The target is ImuA from Hahella, a protein associated with translesion DNA synthesis. Its binding site in this case centers on two strands, with the loops and helix beside them, and the binder is a 117-residue nanobody. All structures and binding outcomes described here are computed predictions, and none has been measured in an experiment.

Target sequence: MLEQAINRGQVWRGKHFSSVPIKGLDTGFPSLNQALADGGWPADGVTEIEYRSLGMGEVSLLFPALAPLSHQDQWILWVAPPYPLYAPALINGGLSLYNNLIIQPQSRRDLLWSIEESLKSSSSSAVLAWPESMRPEHVRRLQIIATQQQKPCFLFQDRQYANSPSSLRACLKMLPQGGLCVEIQKQRRGWAAAKVAINPPHPLSFLIRPPFPSAAESDAHRKIVR

Starting nanobody: QVQLAESGGGLVQPGGSLRLSCSASGGNPIFPELGWYRQAPGKQRELVASISYVLGITTNYADSVKGRFTISRDNVEKRVYLEMNNLKPEDTAVYYCNAVTKKKSYWGQGTQVTVSS

Structure prediction before any mutation:
């Protein structure tokens, strides 16, 4: 049993010995998978991603991992995204358009609560969120829920706390040639920090006015006035 | 399982305002689309307003209510509202809350709105 699992690459080597397969979400980048304790993004915990500017590829970085989830009969929940999702970017990243929902909380307290409820829902497969600031005690609560629910939670922040108790903390830097350096600052089980250069499938920006508004946004102005 | 309950209907004079509320209970379903429909006596049920959260937040209104009615949602309390202003006698109908999951459409029992002097 264990030898068969090792021969198939279901357990990681050199750091841990486990009788249960360790499975992260395949990042789509072999070099990044090799640097991660779970062999991919934590599938049962919080991943904190520090970005320096919106639209640097921080979202498209996740597309290879999100694409398989987006084709399941469950929702990928996008909590407080700072700009509208750009459908052509999702399509080019291999995501189904049908299984993505936007949640826009009205306050910071409602934001944290929305992330928690999104993780607890039996209808969600992943949660992505853009909190302004996430204190370590709040990250700990989300980490516990994500572990209990066996769901990945990605937090995009422009600043992180060094002592945050998430499963993975990474900082993104743009490379001159247009790719990203993923700087793994901390991860669980004592795995080493690492820097990994990758090229995300489409580093499209949500920061610039969409090339064309979604049909939903084109209609929103004439329907929201009241 | 999922139950929708409307409230806020009643009798109001022309030009008046009402706010309808719909709450959902049962399970913890995600509703990608929520809406309000109405049915006047002898007429078919018609869309009044809807709000969708797929890939973005969009609203859709019947032409007869544009500029007078506003749909909104409280995701935390799992409520949807219909703010109705400048009400007219032709707005008289039973108003139904509608919630759509990935596979099913759910309806409330309806609340009567009567606009008359």
């Amino acid at each position: 049993m264990l030898e068969q699992a090792i021969n198939r690459g279901q357990v990681w080597r050199g750091k841990h010995f486990s009788s249960v397969p360790i499975k992260g979400l395949d990042t789509g980048f072999p070099s990044l998978n090799q640097a991660l304790a779970d062999g991919g993004w934590p599938a049962d915990g919080v991943t904190e991603i520090e970005y320096r500017s919106l639209g640097m590829g921080e979202v498209s970085l996740l597309f290879p991992a999100l694409a398989p989830l987006s084709h399941q009969d469950q929702w990928i929940l996008w909590v407080a995204p700072p700009y509208p999702l750009y459908a052509p970017a999702l399509i080019n990243g291999g995501l189904s358009l049908y299984n993505n929902l936007i949640i826009q909380p009205q306050s910071r307290r409602d934001l944290l609560w929305s992330i928690e409820e999104s993780l607890k829902s039996s209808s969600s497969s992943a949660v992505l969120a853009w909190p302004e600031s996430m204190r370590p005690e709040h990250v700990r609560r989300l980490q516990i829920i994500a572990t209990q629910q066996q769901k990945p939670c990605f937090l995009f922040q422009d600043r992180q706390y060094a002592n945050s108790p998430s499963s993975l903390r990474a900082c993104l830097k743009m490379l001159p040639q247009g790719g990203l350096c993923v700087e793994i600052q901390k991860q669980r089980r004592g795995w080493a920090a690492a820097k990994v250069a990758i090229n995300p499938p489409h580093p499209l920006s949500f920061l610039i006015r969409p090339p064309f508004p979604s049909a939903a946004e084109s209609d929103a102005h004439r329907k929201i006035v009241r | 399982q999922v139950q929708l309950a409307e409230s806020g209907g009643g009798l109001v004079q022309p030009g008046g305002s009402l706010r309808l509320s719909c709450s959902a209970s049962g399970g913890n379903p995600i509703f990608p689309e929520l809406g309000w429909y109405r049915q006047a006596p002898g007429k078919q049920r018609e869309l009044v307003a809807s709000i969708s959260y797929v890939l973005g937040i969009t609203t859709n209104y019947a032409d007869s209510v544009k500029g007078r009615f506003t749909i909104s949602r409280d995701n935390v309390e799992k409520r949807v509202y219909l703010e109705m202003n400048n009400l007219k006698p032709e707005d008289t109908a039973v108003y139904y809350c509608n919630a759509v999951t990935k596979k099913k459409s759910y309806w409330g029992q309806g609340t009567q709105v009567t606009v008359s002097s």

Residues are numbered sequentially along each chain, without an antibody scheme. In the starting nanobody, Ile30 and Pro32 of CDR1 rest against target Trp75 and Leu101. In CDR2, Tyr53 and Leu55 form backbone-to-backbone hydrogen bonds with target Ile102 and Asn100, respectively. Lys102 of CDR3 lies against target Asp73 and Trp75, and framework Val76 meets target Asp110 and Trp113. Each variant is built on the current lead and compared with it.

The first variant mutates glycine 56 to glutamate in CDR2, and predicted affinity rises sharply. Both residues only graze target Ile102, but the neighboring binder residue Ile57 now packs against it. Glutamate allows fewer backbone conformations than glycine and may steady the loop, although the contacts alone do not explain so large a gain. This variant becomes the current lead.

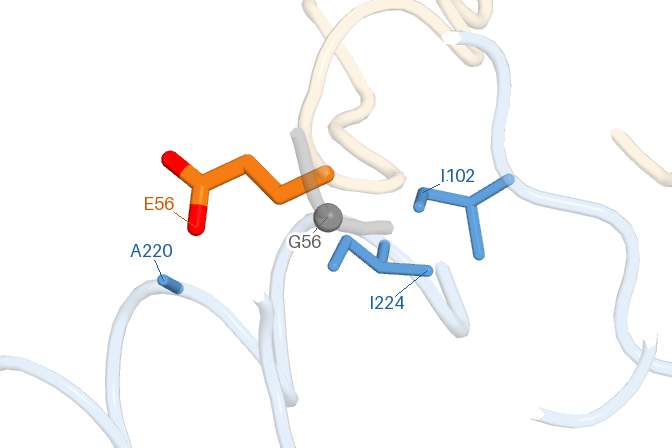
Glycine 56 to glutamate, with the old residue in gray, the new one in orange, and target Ile102, Ala220 and Ile224 in blue. Only one of the repeated predictions is pictured each time, with dashes for its possible hydrogen bonds; only those that persist from model to model count as bonds in the text.

Four CDR2 mutations together, tyrosine 53 to valine, valine 54 to isoleucine, isoleucine 57 to methionine and threonine 58 to glutamate, are strongly disfavored by the calculation. In the lead, Val54 sits against target Trp75, Tyr98 and Leu101, and Ile57 against target Ile102 and Gln104. The variant cannot be placed reliably on the target, and no single mutation can be blamed.

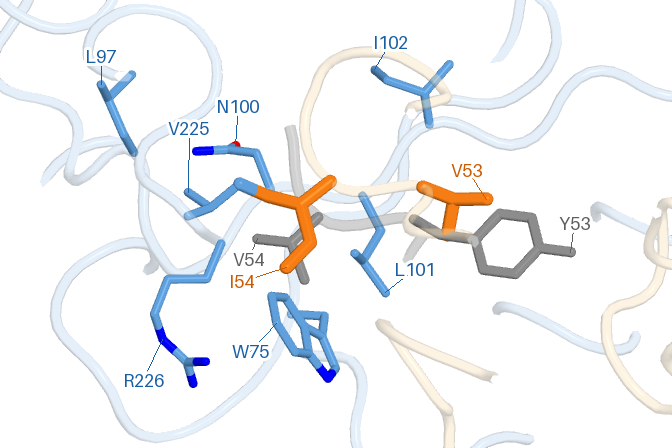
Valine 54 to isoleucine and tyrosine 53 to valine, near target Trp75, Leu101 and Ile102.

Combining isoleucine 51 to valine, tyrosine 53 to phenylalanine and threonine 58 to asparagine in CDR2 with lysine 102 to threonine in CDR3 weakens the modelled interaction. The lead's Lys102 lies along target Asp73, Gln74 and Trp75, forming a salt bridge with Asp73 and a hydrogen bond with Asn99. The short, neutral threonine retains only the Trp75 contact. Since Phe53 keeps the backbone bond and the other two positions contribute little contact, the missing lysine is a plausible cause, though it is not isolated here.

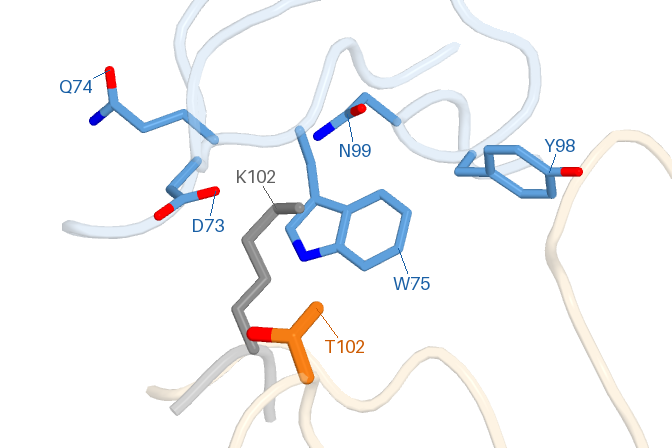
Lysine 102 to threonine, beside target Asp73, Gln74, Trp75 and Asn99.

Proline 32 to valine, in CDR1, is predicted to destabilize the complex greatly. Valine touches target Trp75 and Leu101 just as proline does, so the contacts leave the loss unexplained. One possibility is that a side chain branched close to the backbone suits this part of the loop poorly.

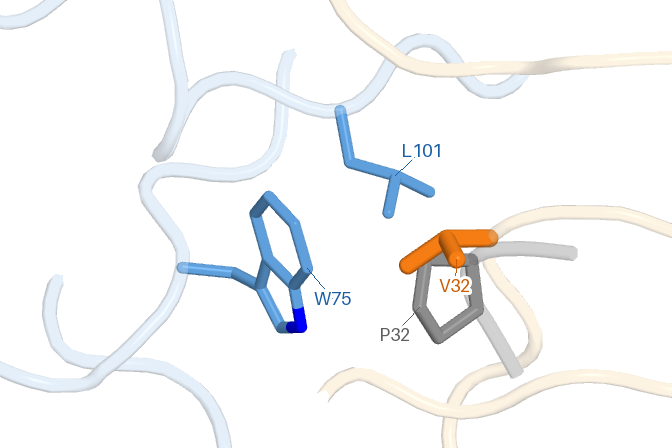
Proline 32 to valine, with target Trp75 and Leu101.

With lysine 102 to glycine as the only mutation, predicted affinity falls steeply. Glycine has neither the charged amine that pairs with target Asp73 nor the hydrocarbon chain that can lie along Trp75, and no dependable binding mode remains. The lysine appears to anchor CDR3, although added loop flexibility could also contribute.

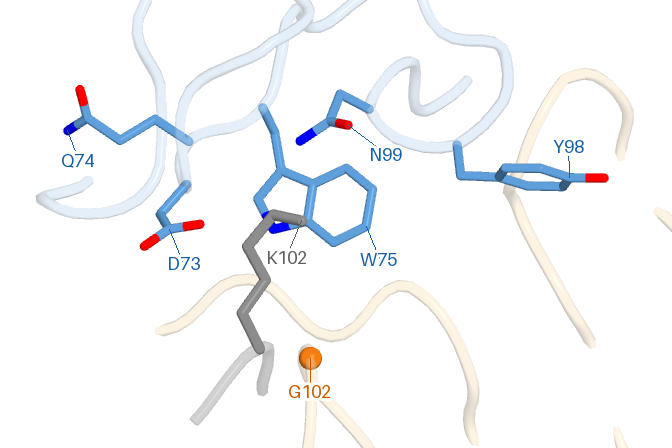
Lysine 102 to glycine, near target Asp73, Trp75 and Asn99.

Tyrosine 53 to threonine leaves the modelled interaction about as strong as before. The hydrogen bond to target Ile102 survives, as it uses backbone atoms, while a salt bridge between binder Lys78 and target Glu117 disappears at no evident net cost. The aromatic ring thus seems dispensable, but the current lead stays as it is.

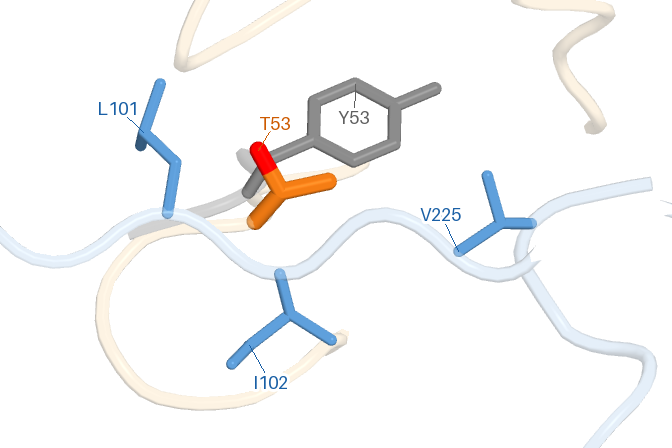
Tyrosine 53 to threonine, beside target Leu101, Ile102 and Val225.

A variant carrying isoleucine 30 to proline, tyrosine 53 to phenylalanine, valine 54 to isoleucine and threonine 58 to serine is neither favored nor disfavored by the calculation. In CDR1, Pro30 keeps target Trp75, Ser121 and Ser123 but loses Leu77. In CDR2, Phe53 keeps the backbone bond, and Ile54 holds target Trp75 and Tyr98 but loses Leu101. Binder Pro32 also leaves target Leu101, and binder Ile57 leaves target Gln104. The preserved nonpolar cover over Trp75 may be why these losses are tolerated. None of the mutations is carried forward.

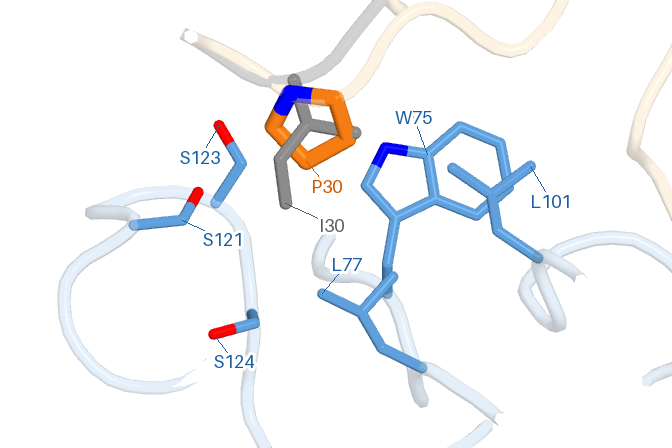
Isoleucine 30 to proline, among target Trp75, Leu77, Ser121 and Ser123.

Mutating valine 54 to tryptophan makes the modelled interaction much weaker. Valine fits among target Trp75, Tyr98 and Leu101, whereas the tryptophan variant has no well-defined position on the target. Both side chains are hydrophobic, so the likely difficulty is size, with an indole ring needing more room than this cluster offers.

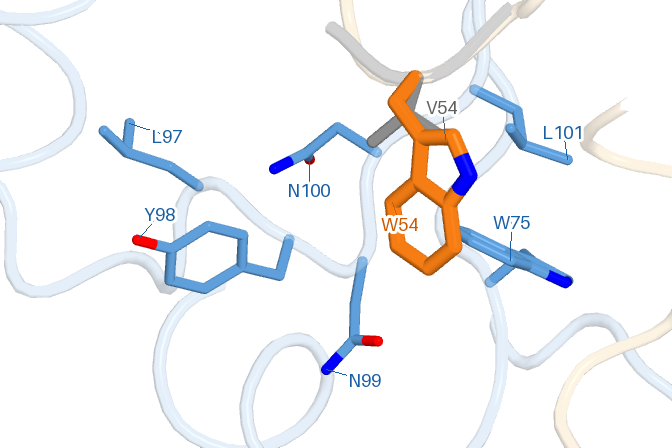
Valine 54 to tryptophan, laid onto the lead's pose, with target Trp75, Tyr98 and Leu101.

Isoleucine 30 to asparagine and proline 32 to isoleucine in CDR1, with isoleucine 51 to tryptophan and isoleucine 57 to leucine in CDR2, cause a large fall in predicted affinity. The lead's two CDR1 residues together cover target Trp75, Leu77 and Leu101, while the variant yields no trustworthy complex. A polar amide against that greasy surface could be costly, and isoleucine at position 32 shares the branching of the earlier valine, but the four effects cannot be separated.

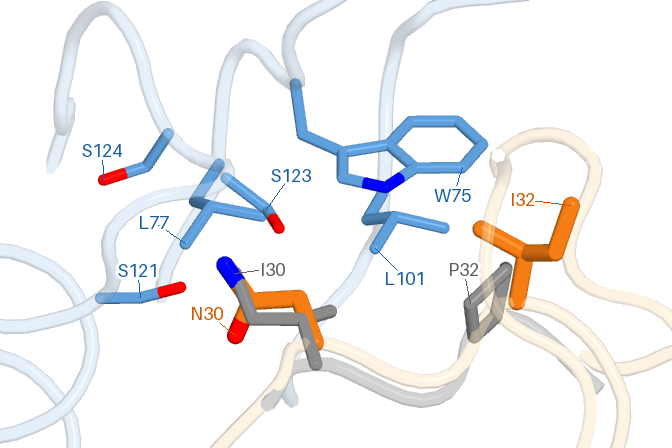
Isoleucine 30 to asparagine and proline 32 to isoleucine, overlaid on the lead's pose near target Trp75, Leu77 and Leu101.

Lysine 102 to leucine is heavily disfavored by the calculation. Leucine offers hydrocarbon that might lie against target Trp75, yet the nanobody finds no convincing placement. Nonpolar bulk is apparently no substitute for the long reach and charged tip with which lysine engages target Asp73 and Asn99.

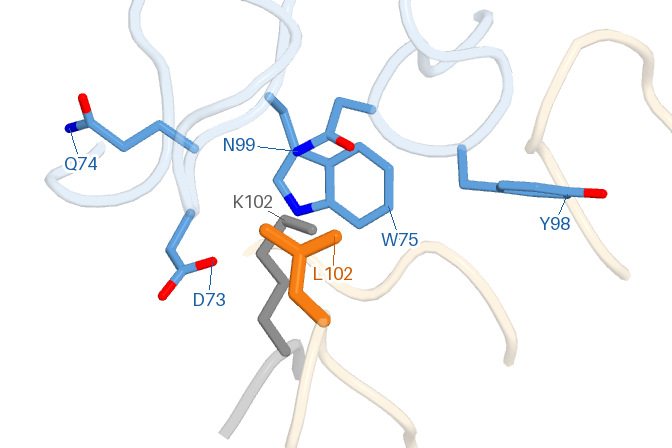
Lysine 102 to leucine, with target Asp73, Gln74, Trp75 and Asn99.

Together, isoleucine 51 to arginine, tyrosine 53 to phenylalanine, glutamate 56 to aspartate and lysine 102 to asparagine are predicted to destabilize the complex severely. The resulting structure is too uncertain for contacts to be read. Asparagine can form hydrogen bonds but cannot replace the salt bridge to target Asp73, which fits the other results at binder position 102. The three CDR2 mutations may add to the loss.

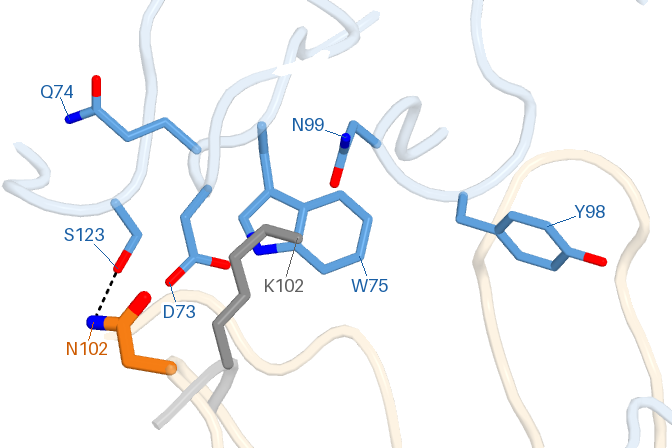
Lysine 102 to asparagine, near target Asp73, Trp75 and Asn99.

Tyrosine 53 to isoleucine is predicted to stabilize the complex. Ile53 keeps the backbone bond to target Ile102 and adds packing against Leu101 and Val225. Binder Ile51 now reaches target Ile224 and Val225, and binder Ile57 also reaches Val225, while binder Pro32 loses target Leu101. Isoleucine seems to supply an aliphatic surface that neither the flat tyrosine nor the smaller, polar threonine provides, bringing CDR2 together with the target's C-terminal tail. This variant becomes the current lead, carrying Glu56 and Ile53.

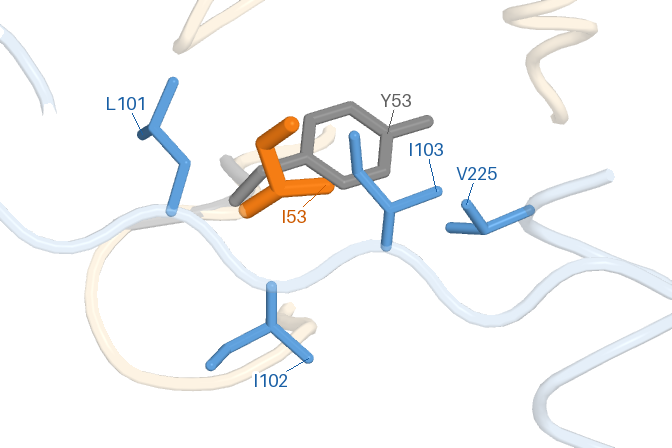
Tyrosine 53 to isoleucine, among target Leu101, Ile102, Ile103 and Val225.

Leucine 55 to valine, also in CDR2, leaves predicted affinity essentially unchanged. The backbone bond to target Asn100 persists, and the side chain trades target Leu85 for Leu97. Binder Ile51 and Ile53 lose their contacts with the tail, which suggests that those contacts are either minor or compensated. The lead retains its leucine.

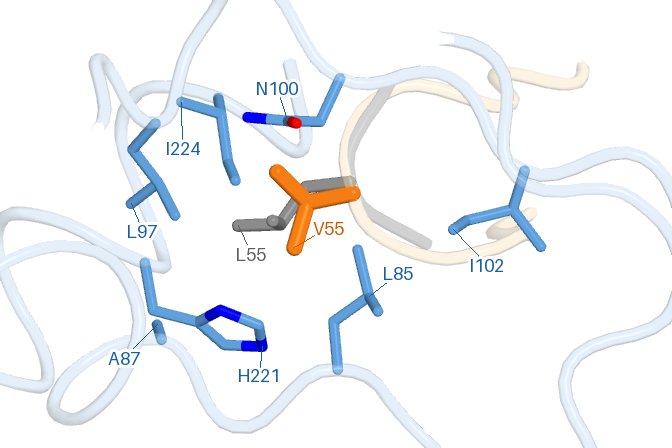
Leucine 55 to valine, with target Leu85, Leu97 and Asn100.

Valine 54 to isoleucine makes no appreciable difference to the modelled interaction. Isoleucine keeps target Trp75 and Leu101 and adds Tyr98, which the valine no longer touches in this lead. The cluster appears to accept one extra carbon without rewarding it, and the variant is set aside.

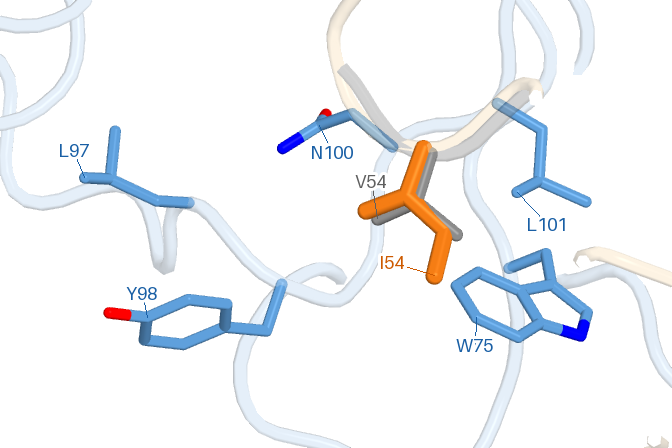
Valine 54 to isoleucine, beside target Trp75, Tyr98 and Leu101.

When proline 32 to alanine and glutamate 33 to lysine in CDR1 accompany valine 54 to isoleucine and leucine 55 to valine in CDR2, predicted affinity rises. Ala32 keeps target Trp75 and regains Leu101, which binder Ile30 gives up. Ile54 exchanges target Trp75 for Tyr98 while holding Leu101, and Val55 moves from target Leu85 to Leu97 and Tyr98 with its backbone bond intact. Position 33 makes no consistent contact with either charge. Each CDR2 mutation is neutral alone, so the gain may come from their pairing, from CDR1, or from both. All four enter the current lead.

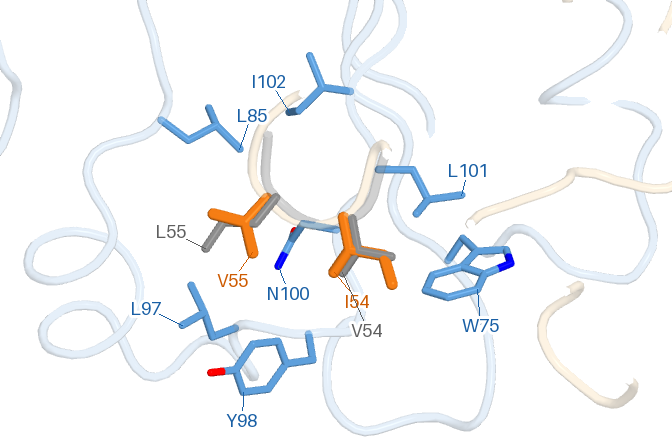
Leucine 55 to valine and valine 54 to isoleucine, near target Leu85, Leu97, Tyr98 and Leu101.

A variant with isoleucine 30 to arginine, isoleucine 51 to tyrosine, isoleucine 53 to tyrosine and lysine 102 to phenylalanine is strongly disfavored by the calculation. In the lead, Ile30 contacts target Trp75, Leu77 and Ser121, Ile51 contacts target Ile224, and Ile53 contacts target Leu101. The variant has no reliable docking geometry. It puts a charge on a largely nonpolar patch, reverses a favored mutation and removes the CDR3 lysine, any of which could contribute.

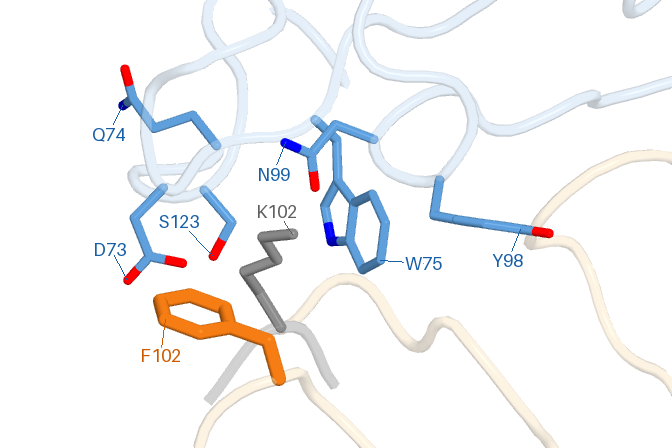
Lysine 102 to phenylalanine, superimposed on the lead's pose, with target Asp73, Trp75 and Asn99.

The best design overall is therefore the lead carrying Ala32, Lys33, Ile53, Ile54, Val55 and Glu56. Its predicted affinity is far above that of the starting nanobody, and its interface is modelled with confidence.

Final nanobody: QVQLAESGGGLVQPGGSLRLSCSASGGNPIFAKLGWYRQAPGKQRELVASISIIVEITTNYADSVKGRFTISRDNVEKRVYLEMNNLKPEDTAVYYCNAVTKKKSYWGQGTQVTVSS

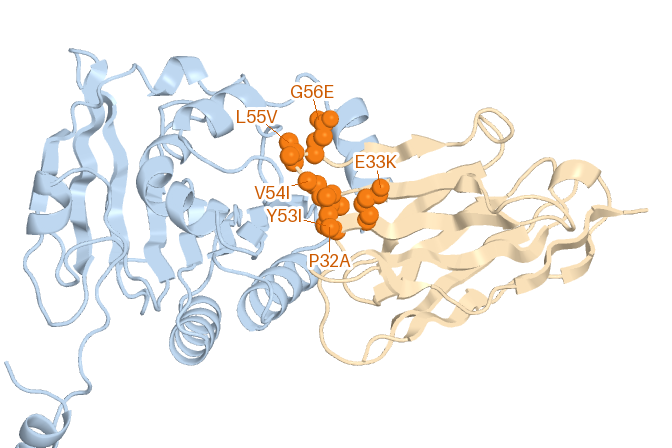
The final complex, with ImuA in pale blue, the nanobody in pale orange, and side chains that differ from the start as orange spheres.

Against this target, the predictions favor a CDR2 whose backbone pairs with target Ile102 and Asn100 through positions 53 and 55. Medium-sized aliphatic side chains at 53 to 55 cover target Leu97, Tyr98 and Leu101, with isoleucine preferred at 53, and glutamate is much preferred to glycine at 56. CDR1 covers target Trp75 with a nonpolar residue at 30 and a compact one, alanine or proline, at 32. In the final model, binder Ile51, Ile57 and framework residues 72 to 74 also hold the target's tail, including a salt bridge from binder Asp74 to target Arg226, though no variant tests those framework positions.

The predictions also favor keeping lysine at binder position 102, beside target Asp73, Trp75 and Asn99, since every variant that replaces it fares worse. The other changes they most clearly advise against are valine at 32 and a side chain as bulky as tryptophan at 54.